# Designing a nanobody against ribosomal protein bS6

The target is the bacterial small ribosomal subunit protein bS6: MRPYELMVLIHPDTEEVKAQVDEISEVIKGLGGEFLKADIWGKRRLAYPVNKQIEGYYALLDFNLEPSKVSEIDRLLKLRDRVLRHLIVRLDEE

The starting nanobody, numbered sequentially and not by an antibody scheme, is: QVQLVETGGGLVQPGGSLRLSCTASGFIFSSRSTTWYRQAPGKQRELVAVIYSVTGETNYTDSVRGRFTISRDNTKNMVYLQMNSLKPEDTAVYYCNVSSSNSWGQGTQVTVSS

Modelled complex:
């Protein structure tokens, strides 16, 4: 397994931001990943609109996962209504 | 193994300023998000500020927004927390850490008191 960071932007109208983040952590675990932590930040104004939103909640998730499973995380996150944008970074690549 | 060292804490009057520094061995700060945390006596460690690895964007917990500024100096491989308009409720031990690290430094004590 390799270390990854997921940055996710969550829709500003979300009632339970932690619940959305917990569901994402369960997706990671379901693919055989090791979830390490998530930091959830308050609603923030965006530099540019994202899917017509000018605000959103950022969360950072740290996890370990097999590289072959990362495309499945990417695909599943794109299907989630409350996820406006995400970025996955492999932390051991320089 | 990541090793983190926090410096710059001290005793300051309300309204004062301090600049905290985070140095590290075993990685380059531009490759990972760096977060400042703080822990007051008898309380759990809480989020203060973050600078993101890829975008370089910053975020803050609401209680410090507008008063604290996180920054990164890639030429010195350092991350800073500039703390202005300090209040007694900012009294805590401040820690920095990076994505996917389970190692913590000793922290640096900030005390805001008249």
């Amino acid at each position: 397994m390799r270390p990854y960071e997921l940055m996710v932007l969550i829709h500003p109208d979300t009632e339970e931001v932690k619940a959305q983040v917990d569901e994402i952590s369960e997706v990671i675990k379901g693919l055989g990943g090791e979830f390490l932590k998530a930091d959830i930040w308050g609603k923030r104004r965006l530099a540019y609109p994202v899917n017509k939103q000018i605000e959103g909640y950022y969360a950072l998730l740290d996890f370990n996962l097999e590289p072959s499973k990362v495309s499945e995380i990417d695909r599943l996150l794109k299907l989630r209504d409350r996820v406006l944008r995400h970025l996955i970074v492999r932390l051991d690549e320089e | 193994q990541v090793q983190l060292v926090e410096t710059g804490g001290g005793l300051v009057q309300p309204g004062g300023s301090l600049r905290l520094s985070c140095t590290a061995s075993g990685f380059i700060f531009s490759s990972r998000s760096t977060t400042w945390y703080r822990q007051a006596p008898g309380k759990q460690r809480e989020l203060v500020a973050v600078i993101y690895s890829v975008t370089g964007e910053t975020n803050y917990t609401d209680s410090v927004r507008g008063r604290f500024t996180i920054s990164r100096d890639n030429t010195k491989n350092m991350v800073y927390l500039q703390m202005n308009s300090l209040k007694p409720e900012d009294t805590a031990v401040y820690y920095c850490n990076v994505s996917s690290s389970n190692s913590w430094g000793q922290g640096t004590q900030v005390t805001v008191s008249s």

Every complex here is a computed model, and every binding outcome is a prediction, not a measurement.

## 1. S to R at position 31

Does swapping S for R at position 31 favour binding or disfavour it? The prediction favours it, and this mutant becomes the baseline.

In the binder's CDR1 loop, S31 only grazes the target's L91. Arginine reaches further, brushing R90 and E94 as well. No salt bridge appears, but a positive charge near the acidic end of the target chain may be what helps.

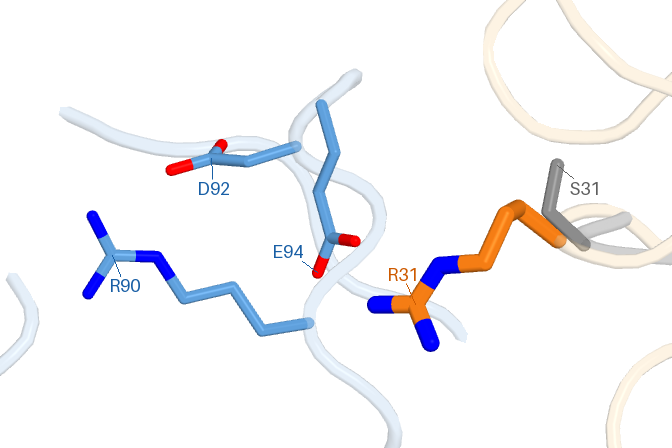
S to R at position 31 beside the target's R90, D92 and E94, with the old side chain gray, the new one orange and target residues blue. Each close-up shows one of several predicted models, with close polar atoms joined by dashes; only those that persist from model to model count as bonds in the text.

## 2. S to N at position 33

Where does the mutant with S to N at position 33 stand in predicted binding? Far behind the baseline, so serine stays.

S33, also in CDR1, hydrogen bonds to the target's E5. Asparagine can form hydrogen bonds too, yet the model finds no reliable way to seat this mutant. Its larger amide may not fit where the hydroxyl does.

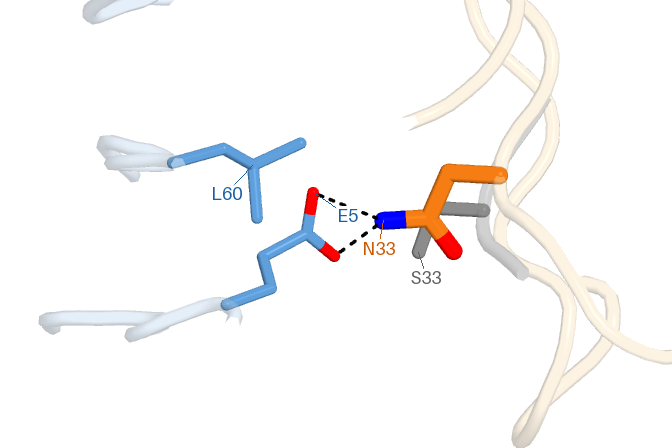
S to N at position 33, with the target's E5 and L60.

## 3. T to N at position 58

Does swapping T for N at position 58 improve the fit to the target? No, predicted binding is about the same, and threonine is kept.

This CDR2 residue makes a backbone hydrogen bond with the target's R44 both before and after the swap. A bond made through the main chain can survive a change of side chain, which probably explains the tolerance.

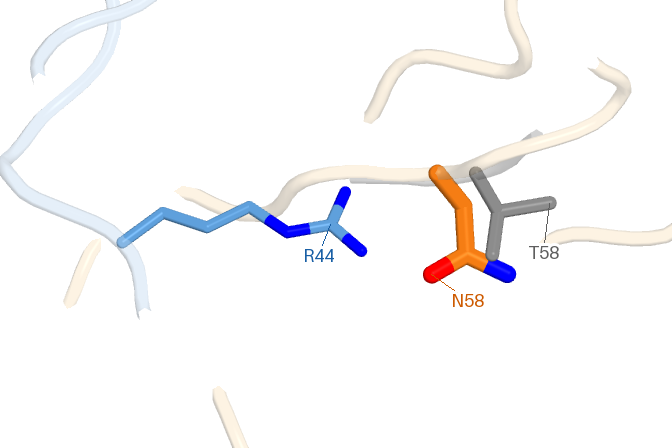
T to N at position 58, with the target's R44.

## 4. S to A at position 33

If S to A at position 33 were the only difference from the baseline, would binding stay the same? No, it is predicted to decrease, so the swap is dropped.

Alanine keeps a backbone hydrogen bond with the target's E5 and rests against L60, but has no hydroxyl to offer the glutamate. Taken with the asparagine mutant, this suggests that the site needs both small size and polarity.

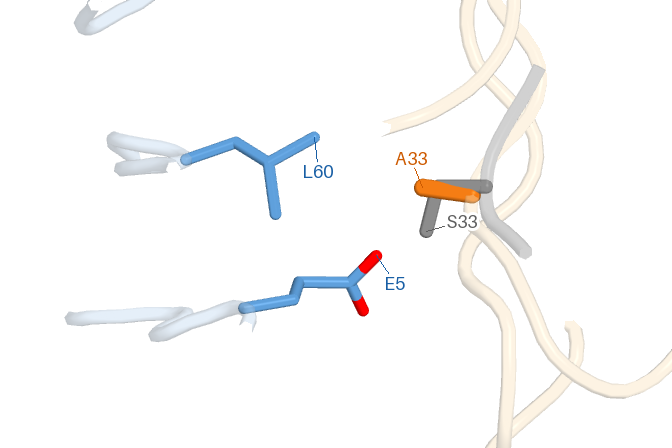
S to A at position 33, with the target's E5 and L60.

## 5. R to H at position 32

Does the mutant with R to H at position 32 hold the target more tightly? Seemingly not; its predicted grip is similar, and arginine remains.

Either side chain at this CDR1 position only skims the target's L91. With so little contact, the difference in length and charge apparently matters little.

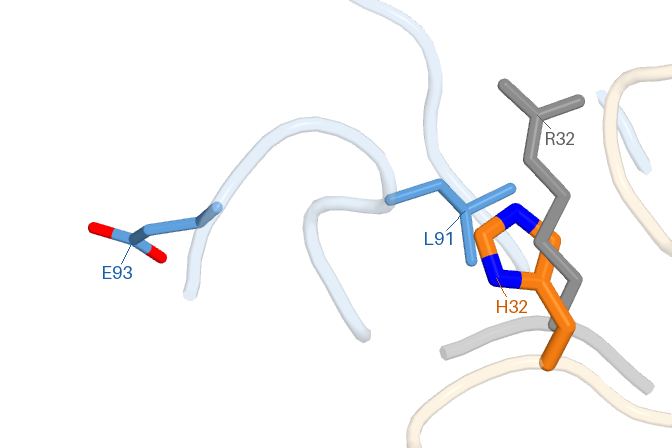
R to H at position 32, with the target's L91 and E93.

## 6. R to M at position 31

Can we order R to M at position 31 without worrying about losing binding? No, binding is expected to drop, so we keep arginine.

Methionine lies against the target's E94, where arginine only brushes R90, L91 and E94. It is long and flexible too, but uncharged. Reach alone therefore seems insufficient, and charge becomes the likelier source of arginine's advantage.

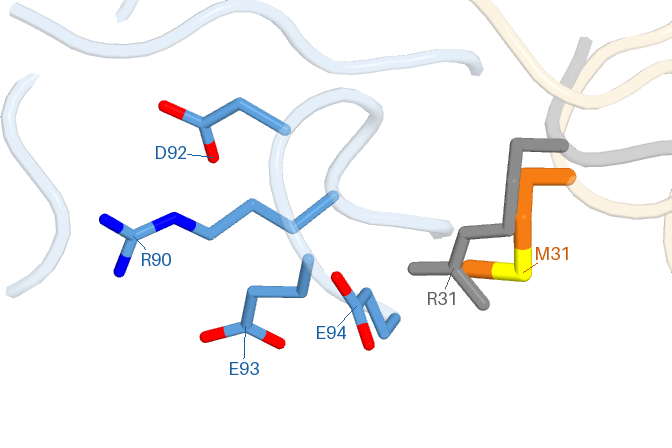
R to M at position 31, with the target's R90, D92, E93 and E94.

## 7. S to N at position 99

Does swapping S for N at position 99 favour binding or disfavour it? The model disfavours it, and the baseline stands.

In CDR3, S99 hydrogen bonds to the target's E5 and sits against L91. Asparagine keeps those contacts, adds a hydrogen bond to D62 and presses on both acidic residues. More contact need not be better: the larger side chain may be crowding this spot.

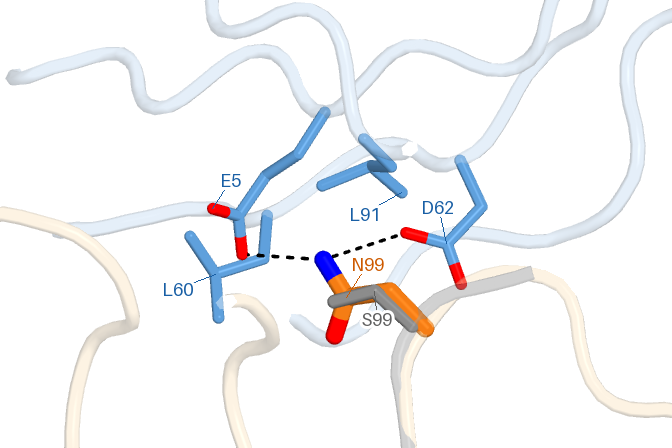
S to N at position 99, with the target's E5, L60, D62 and L91.

## 8. R to K at position 31

How does the mutant with R to K at position 31 compare in predicted binding? It is about level with the baseline, which keeps its arginine.

Lysine trades arginine's glancing contacts for packing against the target's E94. Elsewhere, the binder's S33 gains a backbone hydrogen bond with the target's E5, and the binder's S99 settles against that same glutamate. Methionine also lies on E94 yet fares worse, so the positive charge shared by lysine and arginine is probably what counts.

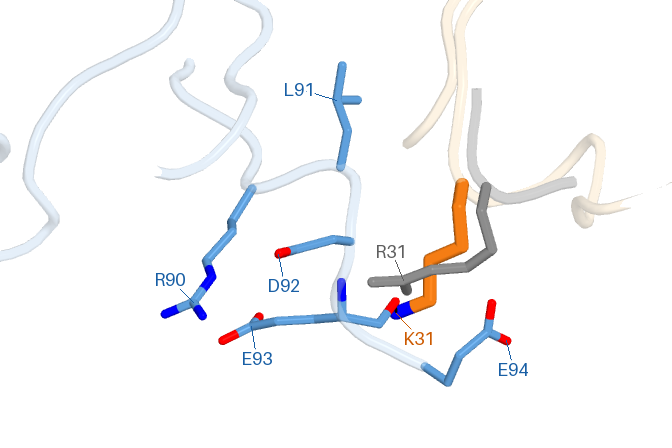
R to K at position 31, with the target's R90, L91, D92, E93 and E94.

## 9. S to H at position 33

Does swapping S for H at position 33 make the interface more complementary? No, predicted binding worsens sharply, and the swap is discarded.

Serine's hydrogen bond to the target's E5 gives way to a complex too uncertain to read contacts from. As with asparagine, a polar group seems of no use here if it comes with extra bulk.

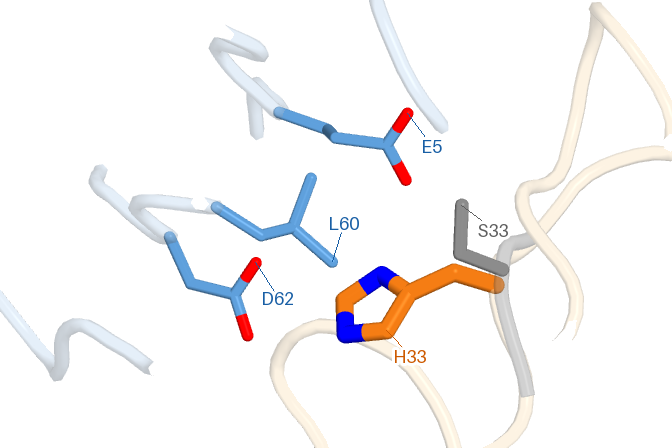
S to H at position 33, with the target's E5, L60 and D62.

## 10. S to G at position 100

With S to G at position 100 as the only change, would binding remain the same? No, it is predicted to increase, and this mutant is the new baseline.

The backbone hydrogen bond from this CDR3 position to the target's D62 is present with either residue, so the contacts do not explain the gain. Glycine permits backbone angles that other residues resist, and might let the loop settle more comfortably.

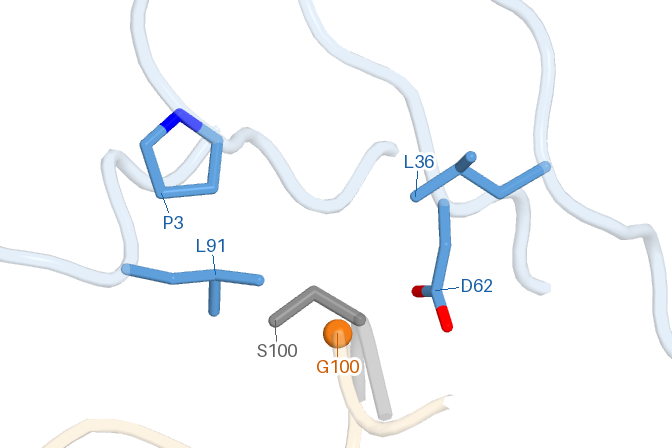
S to G at position 100, with the target's P3, L36, D62 and L91.

## 11. S to T at position 101

Does the mutant with S to T at position 101 grip the target more tightly? Seemingly not; its modelled hold is much the same, and serine stays.

Neither residue at this CDR3 position keeps up any contact with the target. The added methyl group presumably has nothing there to pack against or collide with.

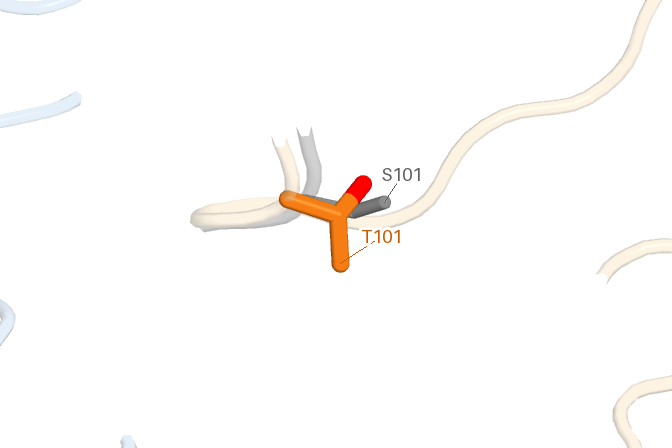
S to T at position 101, with no target residue near enough to draw.

## 12. S to R at position 99

Can we order S to R at position 99 and count on keeping binding? No, a steep drop is predicted, so the baseline is unchanged.

Arginine gives up serine's contacts with the target's E5 and L91. It forms salt bridges with D39 and D62, hydrogen bonds to the backbone of L60, and packs against L60 and D62. It also brings its positive charge close to the target's K37. That repulsion, the extra bulk and the lost contacts plausibly outweigh the salt bridges.

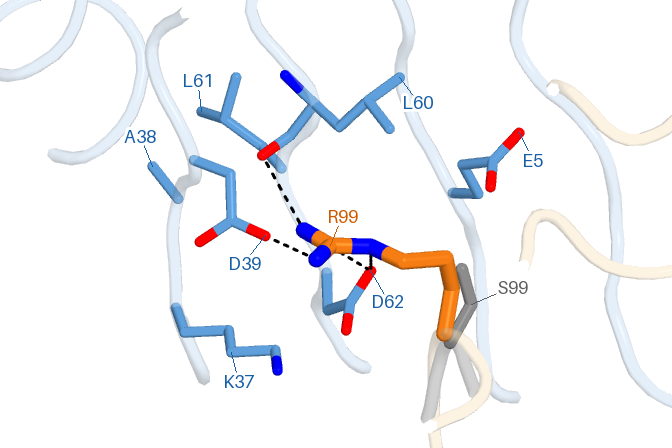
S to R at position 99, with the target's E5, K37, A38, D39, L60, L61 and D62.

## 13. S to L at position 99

Does swapping S for L at position 99 favour binding or disfavour it? The prediction strongly disfavours it, and serine is retained.

Serine bonds to the target's E5 and nestles against E5 and L91, whereas the leucine mutant yields no trustworthy placement. Leucine might seem a natural partner for L91, but it is probably too large and too nonpolar for a spot flanked by acidic side chains.

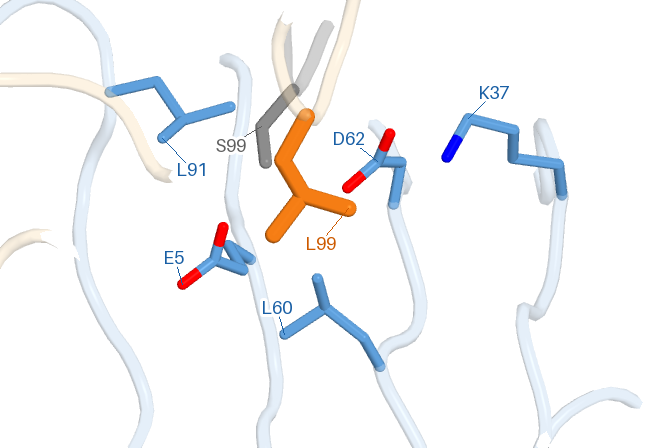
S to L at position 99, overlaid on the baseline's pose, with the target's E5, K37, L60, D62 and L91.

## 14. Y to M at position 52

Where does the mutant with Y to M at position 52 stand in predicted binding? Ahead of the baseline, which it now replaces.

In CDR2, Y52 rests on the target's M7 and L60. Methionine keeps both and also reaches the target's Y58, which gains a hydrogen bond from the binder's E57. A flexible nonpolar chain may follow this hydrophobic patch better than a rigid ring, letting its neighbours settle too.

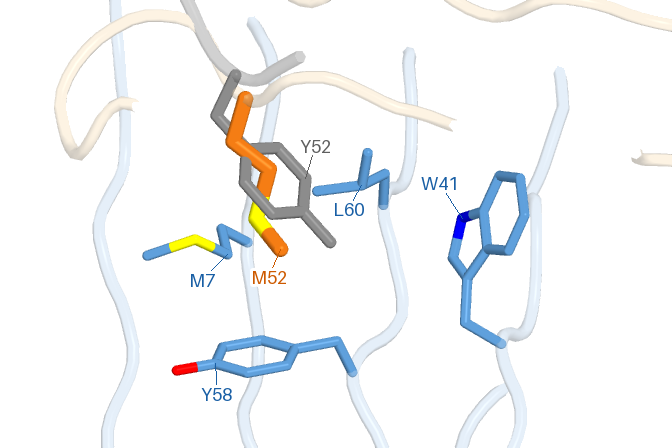
Y to M at position 52, with the target's M7, W41, Y58 and L60.

## 15. N to Y at position 59

Does swapping N for Y at position 59 improve complementarity with the target? No, computed binding is far worse, so asparagine stays.

N59, in CDR2, lies against the target's W41 and R44. Tyrosine keeps W41 but trades R44 for the target's Y58, and the binder's M52 and E57 both lose their contacts with that residue. The backbone hydrogen bond with the target's R44 also shifts from the binder's T58 to its Y60. The ring appears to make room for itself at its neighbours' expense.

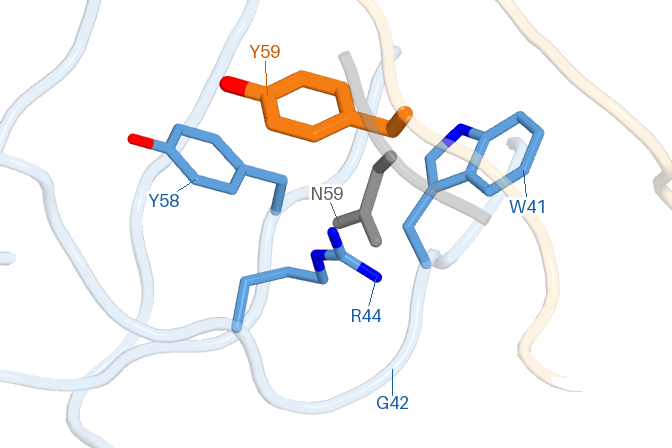
N to Y at position 59, with the target's W41, G42, R44 and Y58.

## 16. S to T at position 101

If S to T at position 101 were the only difference from the present baseline, would binding stay the same? Yes, it is predicted to stay about the same, and the swap is not adopted.

The binder now carries M52, but position 101 still makes no lasting contact with the target as either serine or threonine. The change in CDR2 seems to have given it no new role.

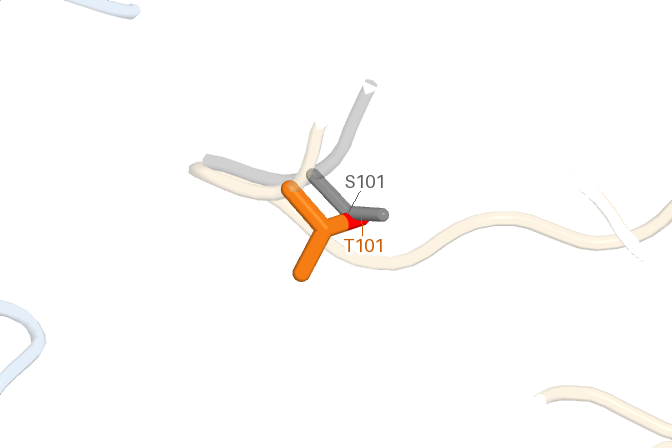
S to T at position 101 in the binder carrying M52, with no target residue near enough to draw.

## 17. S to T at position 99

Does the mutant with S to T at position 99 hold on more tightly? Seemingly not; its predicted grip loosens, and we keep serine.

In this baseline, S99 packs against the target's E5 and L91 without a hydrogen bond. Threonine keeps the packing and does bond to E5, yet still loses ground. Even an extra methyl group may be more than this space comfortably takes.

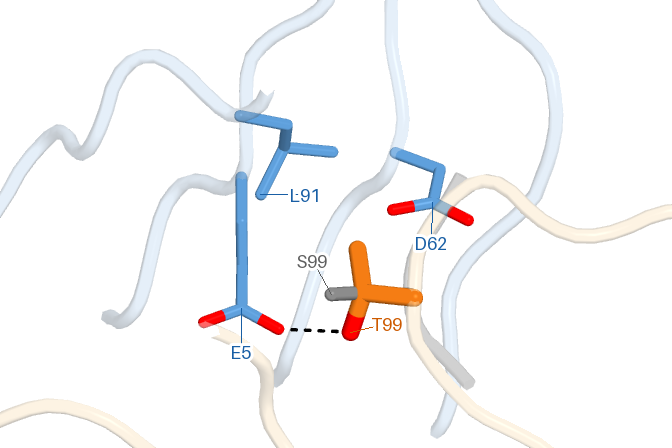
S to T at position 99, with the target's E5, D62 and L91.

## 18. S to V at position 99

Can we order S to V at position 99 without fear of losing binding? No, binding is expected to fall a long way, and the swap is set aside.

Valine touches the target's E5 and L91, as serine does, and presses on D62 too. It has roughly threonine's shape with a methyl in place of the hydroxyl. Its larger loss suggests that a nonpolar group between these acidic residues adds a penalty on top of crowding.

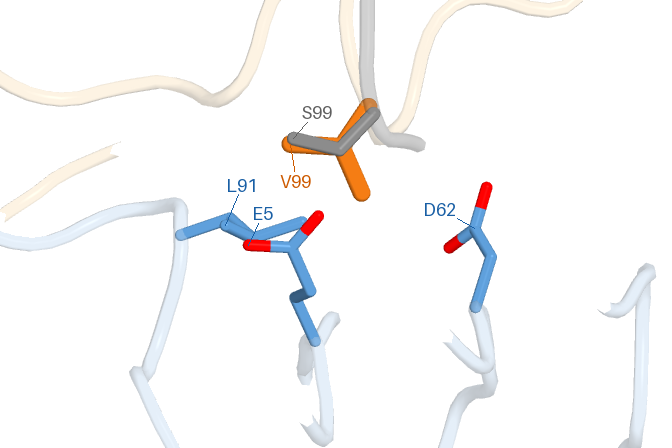
S to V at position 99, with the target's E5, D62 and L91.

## 19. T to I at position 35

Does swapping T for I at position 35 favour binding or disfavour it? The model disfavours it, so threonine remains.

Both residues at this CDR1 position lean on the target's W41. With isoleucine, however, the binder's M52 loses contact with the target's L60, and the binder's V54 with the target's L87. The larger side chain may prop the surfaces apart enough to loosen CDR2.

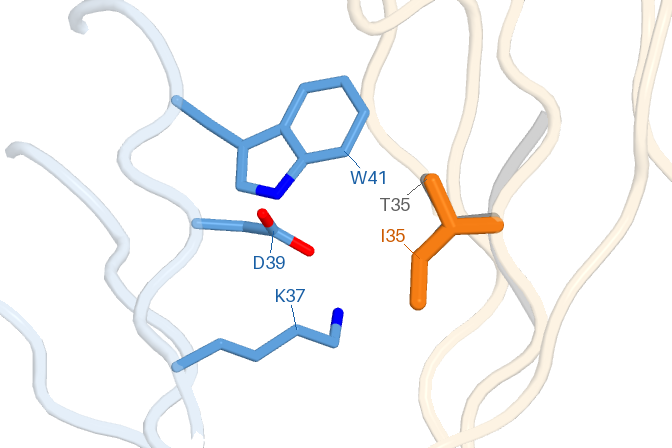
T to I at position 35, with the target's K37, D39 and W41.

## The final design

The best design combines S to R at position 31, Y to M at position 52 and S to G at position 100. Its interface is modelled with confidence, and it is predicted to bind far better than the starting nanobody.

Its sequence is: QVQLVETGGGLVQPGGSLRLSCTASGFIFSRRSTTWYRQAPGKQRELVAVIMSVTGETNYTDSVRGRFTISRDNTKNMVYLQMNSLKPEDTAVYYCNVSGSNSWGQGTQVTVSS

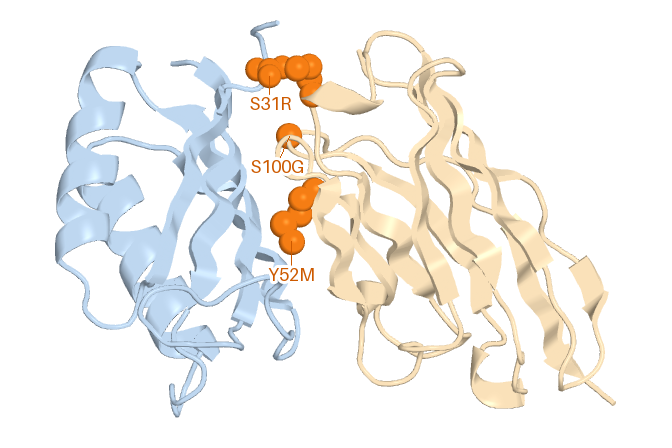
The whole final complex, with the target pale blue, the binder pale orange and side chains that differ from the start as orange spheres.

## What does this target want from a binder?

The predictions favour a close fit over the target's strands, beginning with its hydrophobic face. The binder's T35, L47, V50 and N59 gather on the target's W41, while M52 covers M7, Y58 and L60, and V54 covers L87 and V89. Flexible methionine is preferred to tyrosine at position 52. Bulkier residues at positions 35 and 59 are disfavoured, apparently because they disturb neighbouring contacts.

Polar contacts complete the interface. The binder's framework residue Y37 hydrogen bonds to the target's K37 and D39, and its E57 bonds to the target's Y58 and forms a salt bridge with R85. Like L47, V50 and V54, these two positions are never varied, so their best side chains remain unknown. The binder's T58 holds the target's R44 through a backbone hydrogen bond and tolerates asparagine.

Around the target's E5 and D62, the predictions favour very small residues: serine at binder positions 33 and 99, and glycine at 100. Every larger residue tried at 33 or 99 fares worse, even those that add hydrogen bonds or salt bridges, and so does removing the hydroxyl at 33. Nonpolar residues at 99, or an arginine that reaches toward the target's K37, are especially costly.

Near the target's E94, binder position 31 does best with a positive side chain, either arginine or lysine, while the swaps tried at 32 and 101 make little difference. Overall, the predictions favour flexible nonpolar packing on the hydrophobic patch, positive charge by the acidic tail, and no added bulk beside E5, D62 or W41.